Interviewer: The target is a 3-keto-disaccharide hydrolase domain-containing protein.

Target sequence: MTVTAGGGDIVSREQFNDFLLHLEFMTPDMPDATGQAKGNSGVFPQGRYEIQVLDSYGIDVPGMGDCGAIYNQFASLVNACKPPLEWQTYDAIFRAARVGESGEIEENARVTVLQNGIVIQNNVQMLGATGGATDEGAAEPGPLRLQDHGNPVKYRNIWLYRFR

Starting minibinder: MKKITSGGITVESTSIIESEAIKKAASNFKEAVDSEEKEEIQEMLKDVFENPEEGTESLDLVPESELN

Here is the predicted structure of the unmutated complex.
Amino acid sequence: MTVTAGGGDIVSREQFNDFLLHLEFMTPDMPDATGQAKGNSGVFPQGRYEIQVLDSYGIDVPGMGDCGAIYNQFASLVNACKPPLEWQTYDAIFRAARVGESGEIEENARVTVLQNGIVIQNNVQMLGATGGATDEGAAEPGPLRLQDHGNPVKYRNIWLYRFR
Amino acid sequence: MKKITSGGITVESTSIIESEAIKKAASNFKEAVDSEEKEEIQEMLKDVFENPEEGTESLDLVPESELN
């Protein structure tokens, strides 16, 4: 597990808890790269939980580091990737962790993710912050973060519907 | 109309989001989660259909280096 040293992350100034997120991303053509070196970025609800972005096109059984994974926690249910240089969509419903009256975490955060309209994460309860998280806080709102992992990934048409 | 490049990544921020695009995204979720839905998620989706513009956020995306 490695925190990115690239320093080029893009973040929202706004902070969020529960939301519906839509974005499009395009991975670069990197025919000589493999694994985590190939089209790597990440979408971080609250800056805390990574929905992996990677050129995983053609992988038969997605692993916990492949595109759409909750990084190192849950693999995508199916590989819904399009090839590099094609625009792809993520749509996500994110529910922030729930905190009880005494300050304890009663429920971890949950996420449902669609890739290109196909469910790849179905209301999974995440195990806590993923690697590369801005912080380990669970009770506070956090920004939308787009990870710079040294690969020229493009994003467009990013919007969010805030629930709370 | 606006393009931000930070490190290797590029973000294009271009348009006002119409309520129909929001409703379409919500409809995709309704199909995807109906069999396993929690009550809270069903209520969140209902809010989108009933009040598509009230929750919409215009995101101010910046390179992390600009936060101080």

Every structure and binding effect here is a computed estimate, presumably sensible but never measured.

What happens with E40K/M44F?

Designer: Binder Glu40 forms salt bridges with target Arg95, Arg98 and Arg164, while Met44 rests against target Asp18, Ile93 and Phe163. The pair is predicted to be harmful. No reliable pose emerges, though placing lysine among arginines is a plausible cause.

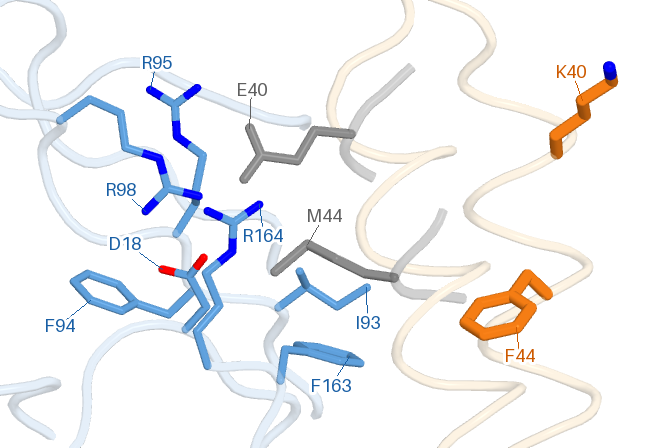
E40K/M44F overlaid on the earlier pose near target Arg95, Arg98 and Phe163, with old side chains gray, new ones orange and target residues blue. Throughout, dashed lines are the polar contacts of just the one model drawn; the text goes by what most predictions agree on, which may be fewer bonds.

Interviewer: And E36R/P52E?

Designer: Binder Glu36 and Pro52 only graze target Asn122 and Tyr161, respectively. The modelled interface deteriorates. Neither replacement makes a lasting contact, and nearby hydrogen bonds to target Tyr161 and Arg162 disappear, perhaps because the binder loop rearranges.

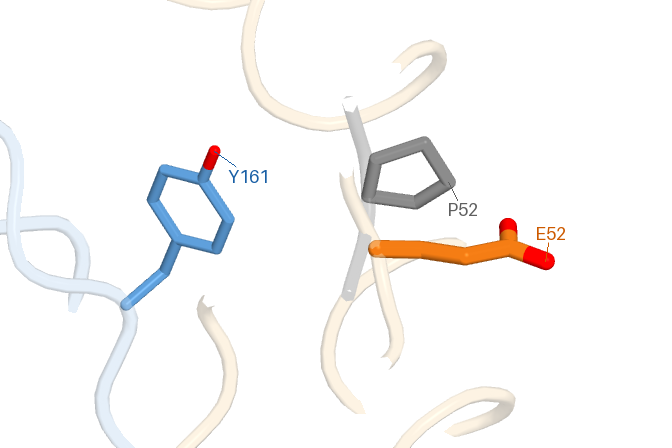
P52E beside target Tyr161.

Interviewer: What about E57V/E64A?

Designer: Binder Glu57 touches target Phe16 and Leu160 and pairs with Arg162; Glu64 sits against the target's acidic Asp9. The modelled interface improves, making this candidate the baseline. Both positions keep their backbone hydrogen bonds, and Val57 adds contact with target Glu14. Relieving repulsion at Asp9 may outweigh the lost salt bridge, though neither substitution is tested alone.

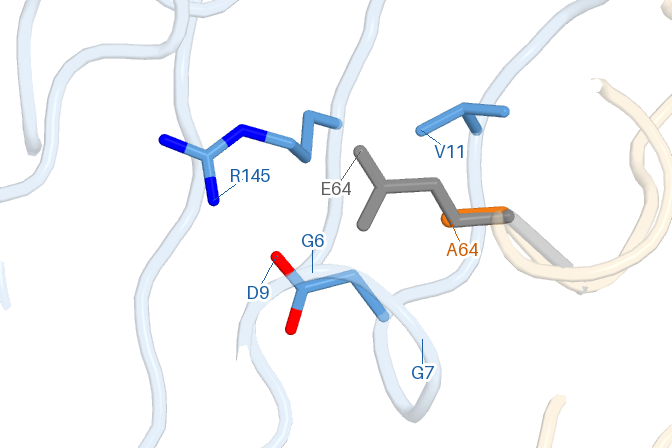
E64A beside target Asp9 and Val11.

Interviewer: How does T10L/V33S fare?

Designer: Binder Thr10, in a strand, bonds to the backbone of target Val153 and Tyr155; Val33 brushes target Thr112 and Asn122. This candidate is predicted to be harmful. Leu10 keeps those bonds and leans on target Lys154, possibly disrupting that lysine's salt bridge with binder Glu12, which vanishes.

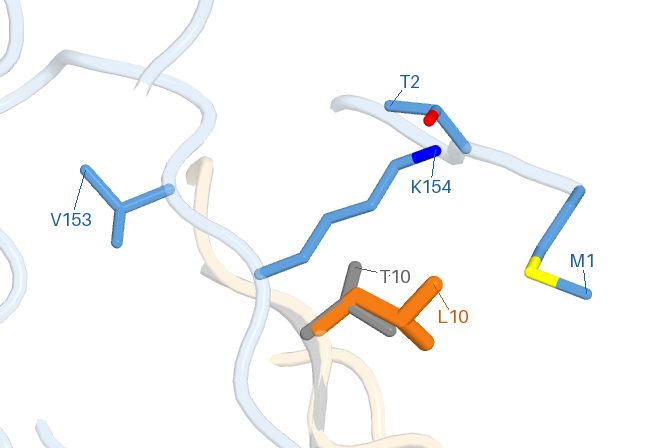
T10L beside target Val153 and Lys154.

Interviewer: What does G7R/I22F do?

Designer: Binder Gly7 lightly meets target Gly8 and Asp148, and Ile22 contacts target Tyr161. The modelled interface deteriorates. Arg7 gains a salt bridge to target Asp148, and Phe22 spreads across target Trp159 to Tyr161. However, binder Gly8 loses its hydrogen bond to Asp148, suggesting a disturbed turn.

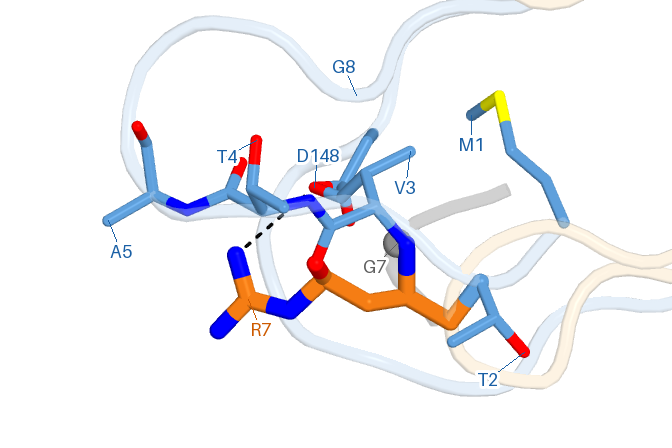
G7R near target Val3, Thr4 and Asp148.

Interviewer: And I9F/S13L?

Designer: Binder Ile9 nestles against target Ile10 and Leu146 to Asp148, while Ser13 hydrogen-bonds with target Asn157 and Ile158. The predicted effect is harmful. Phe9 reaches more of the target, but Leu13 disengages, so the added packing may not repay the lost bonds.

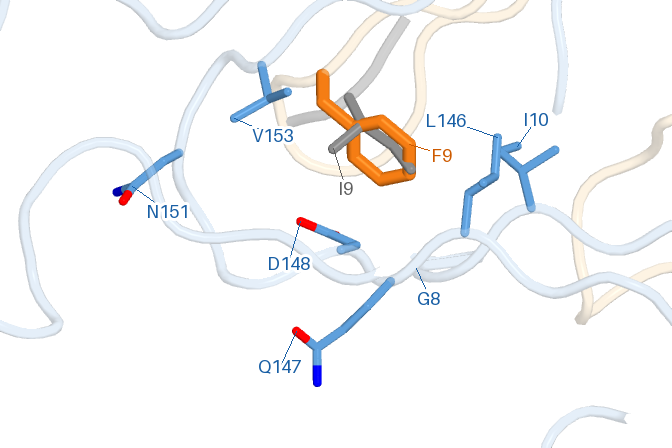
I9F among target Ile10, Leu146 and Val153.

Interviewer: What about S13K/P52R?

Designer: Binder Ser13 holds those same bonds, and Pro52 skims target Tyr161. Again the modelled interface deteriorates. Arg52's backbone bonds to Tyr161, but Lys13 finds no stable partner, suggesting that small, polar serine suits this loop.

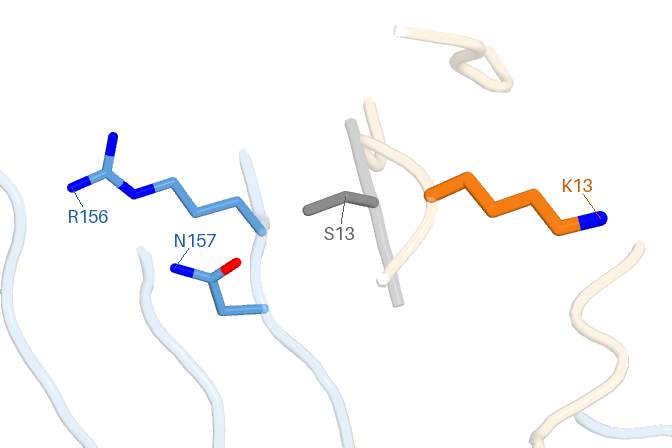
S13K near target Arg156 and Asn157.

Interviewer: How about E37T/M44L?

Designer: In the binder's second helix, Glu37 hardly reaches target Asn122 and Asn123, while Met44 contacts target Asp18, Ile93, Arg95 and Phe163. The pair is predicted to be helpful and joins the baseline. Thr37 hydrogen-bonds to Asn122, and Leu44 retains Phe163. A short polar side chain may fit the asparagine better, though the credit cannot be divided.

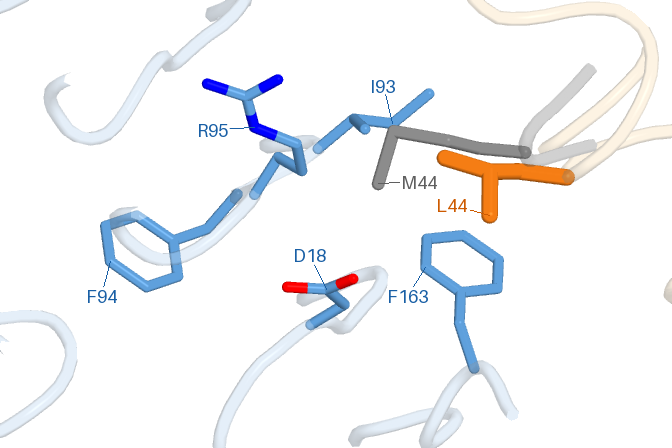
M44L near target Ile93, Arg95 and Phe163.

Interviewer: What comes of T56Y/D60Y?

Designer: Binder Thr56 grazes target Leu160 and Tyr161; Asp60 has a salt bridge with target Arg13 and backbone bonds to Arg13 and Glu14. The change is predicted to be harmless, without benefit, so the baseline stays. Tyr60 keeps the backbone bonds, and Tyr56 meets target Trp159, perhaps offsetting the lost charge pair.

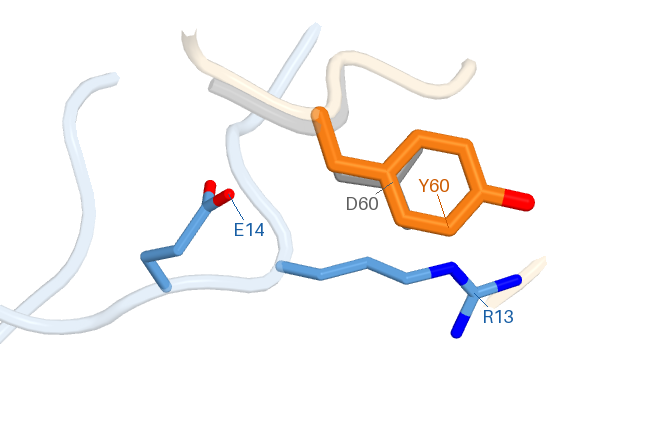
D60Y beside target Arg13 and Glu14.

Interviewer: And D47N/S65T?

Designer: Binder Asp47 bonds through its backbone to target Tyr161, while Ser65 has no regular partner. The modelled interface deteriorates. Thr65 reaches target Gly7, but Asn47 loses its bond and binder Val57 and Leu59 shed some packing, which may explain the decline.

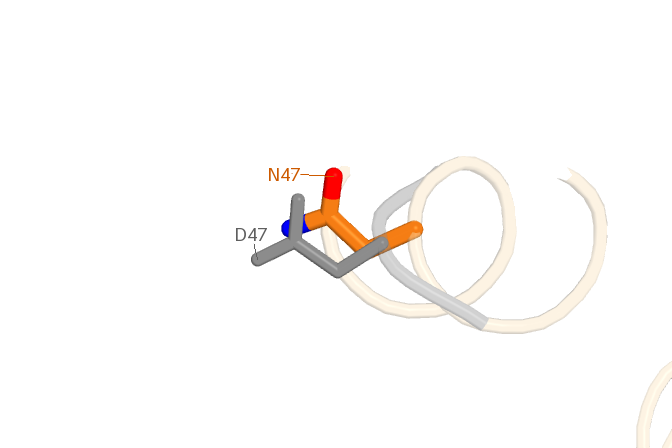
D47N, with no target residue near enough to draw.

Interviewer: What happens with S15R/L44K?

Designer: Binder Ser15 pairs with the backbone of target Ile158 and touches Trp159; Leu44 lies against target Phe163. This candidate is predicted to be very harmful. The pose shifts, with Arg15 adding a backbone bond to target Leu160 and Lys44 losing contact. Lysine probably suits the hydrophobic patch poorly, though either substitution could drive the shift.

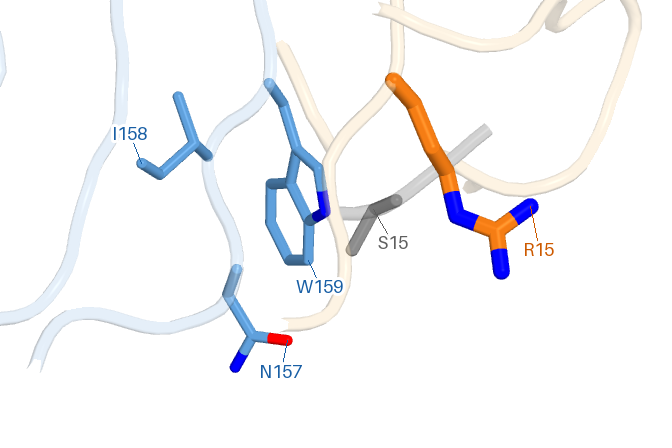
S15R beside target Asn157, Ile158 and Trp159.

Interviewer: How does A32W/L59I do?

Designer: Binder Ala32 touches target Leu114, and Leu59 fits against target Phe16 and Ile158 to Leu160. The modelled interface deteriorates. Trp32 trades its contact for target Thr112, Val119 and Asn122, while Ile59 holds only target Ser12 and Leu160. Branching nearer the backbone may spoil that hydrophobic fit.

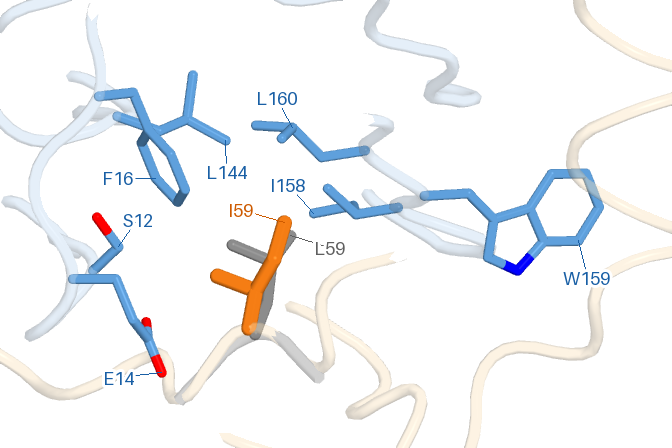
L59I among target Ser12, Phe16 and Leu160.

Interviewer: And G8D/T14A?

Designer: Binder Gly8 bonds through its backbone to target Asp148, and Thr14 brushes target Ile158. The modelled interface holds level, leaving the baseline unchanged. Ala14 stays marginal. Asp8 keeps the bond and meets target Gly150 and Asn151, perhaps balancing repulsion from Asp148.

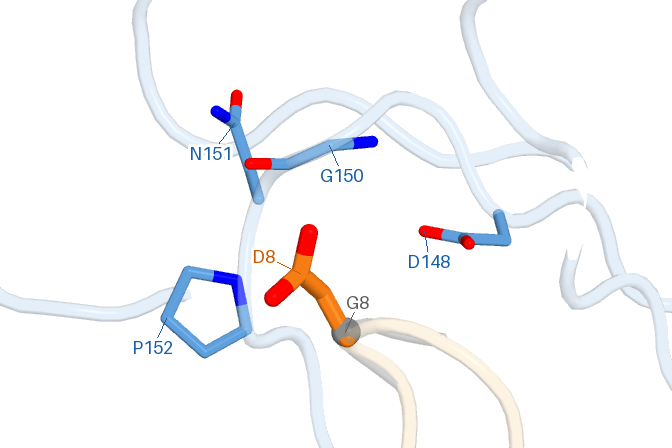
G8D near target Asp148, Gly150 and Asn151.

Interviewer: What about E12R/S13F?

Designer: Binder Glu12 touches target Trp87, pairs with Lys154 and bonds to the Tyr155 backbone; Ser13 bonds with target Asn157 and Ile158. The modelled interface deteriorates sharply. Arg12 merely skims the target, and Phe13 makes no lasting contact. Reversed charge and added bulk probably unfasten this stretch together.

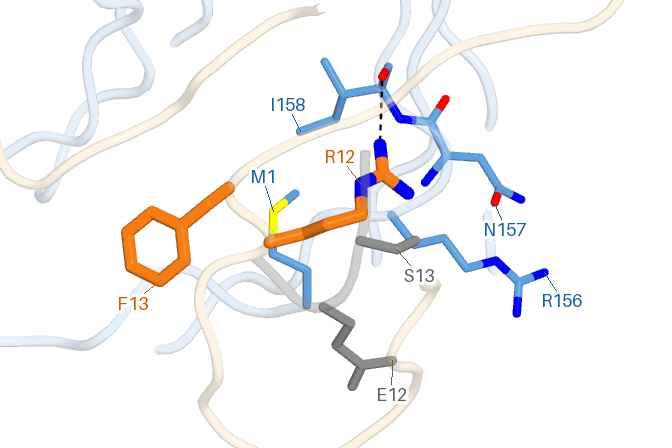
E12R/S13F near target Arg156, Asn157 and Ile158, with the old binder overlaid on the new pose.

Interviewer: What does A32L/L59F do?

Designer: Binder Ala32 meets target Leu114, and Leu59 occupies the patch around target Phe16. The pair is predicted to be harmful. Leu32 loses Leu114, while Phe59 adds target Glu14 and Leu144 but gives up Trp159, and binder Asp60 loses its salt bridge. Either site may have little room for a larger residue.

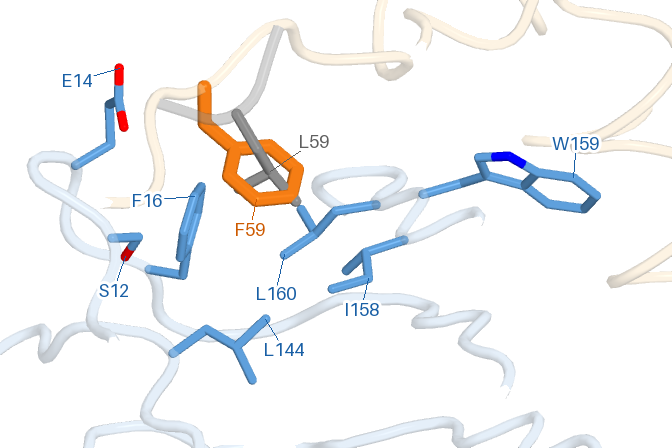
L59F among target Glu14, Phe16 and Leu144.

Interviewer: And D47E/A64E?

Designer: Binder Asp47 bonds to target Tyr161, and Ala64 rests against target Asp9 and Val11. The modelled interface deteriorates. Glu47 gains contacts with target Phe163 and Arg164, but Glu64 again puts negative charge beside Asp9. That repulsion is a likely cause, consistent with the earlier candidate that removes it.

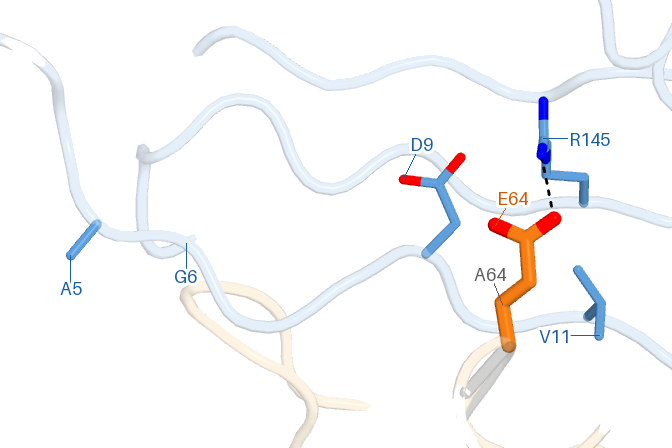
A64E beside target Asp9 and Val11.

Interviewer: How does A21E/I41L fare?

Designer: Binder Ala21 scarcely reaches target Trp159, and Ile41 contacts target Ile93. These substitutions are predicted to be helpful and enter the baseline. Glu21 has no consistent partner, whereas Leu41 spans target Ile93 and Thr112. Better helix packing is plausible, though leucine's effect is not isolated.

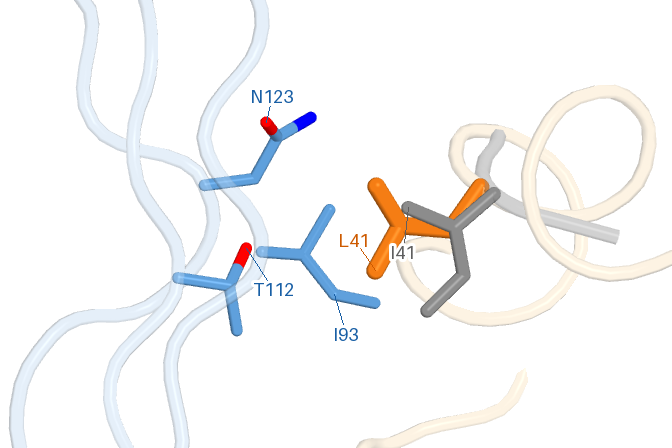
I41L near target Ile93 and Thr112.

Interviewer: What about T5K/I17V?

Designer: Binder Thr5 makes no sustained contact, and Ile17 leans on target Trp159. The modelled interface is essentially unchanged, so the baseline stands. Lys5 remains free and Val17 still meets Trp159, which probably explains the tolerance.

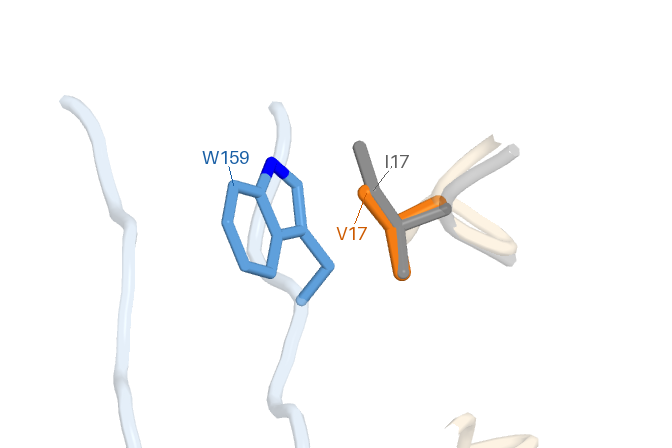
I17V beside target Trp159.

Interviewer: Which design comes out best overall?

Designer: The one carrying A21E/E37T/I41L/M44L/E57V/E64A. Its modelled interface improves greatly on the start and is predicted with confidence.

Final sequence: MKKITSGGITVESTSIIESEEIKKAASNFKEAVDSETKEELQELLKDVFENPEEGTVSLDLVPASELN

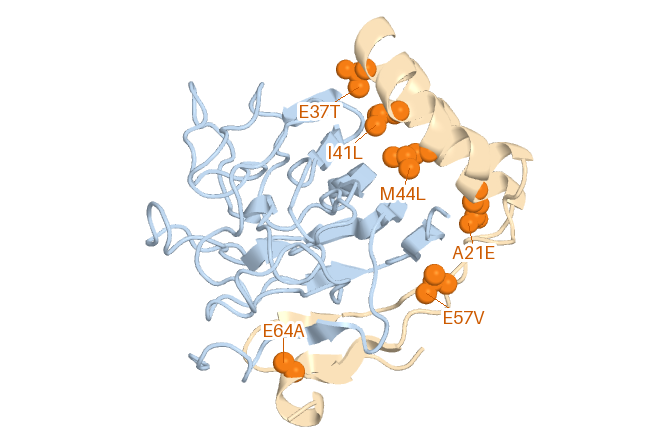
The whole final complex, with the target pale blue, the binder pale orange and side chains that differ from the start as orange spheres.

Interviewer: What does this target want from a binder?

Designer: The predictions favor backbone pairing along two target stretches: binder residues 10 to 15 with target Val153 to Ile158, and binder residues 60 to 64 with target Asp9 to Glu14. Within these, they favor glutamate at 12, small hydrogen-bonding serine at 13, and uncharged alanine at 64.

Hydrophobic side chains carry much of the rest. Binder Ile9 meets target Ile10 and Leu146, while binder Phe29, never varied, and Leu41 cover target Ile93 and Thr112. Binder Leu44 faces target Phe163, and binder Val57 and Leu59 cover target Phe16 and Leu160. Small Ala32 and polar Thr37 complete the favored binder.

The predictions disfavor long or bulky side chains at binder position 13, an acid beside target Asp9, lysine at binder positions 40 or 44, and reshaping binder positions 32 and 59. Because substitutions come in pairs, these preferences remain inferences. Extra contacts often fail to improve the modelled interface when existing hydrogen bonds are lost along the way.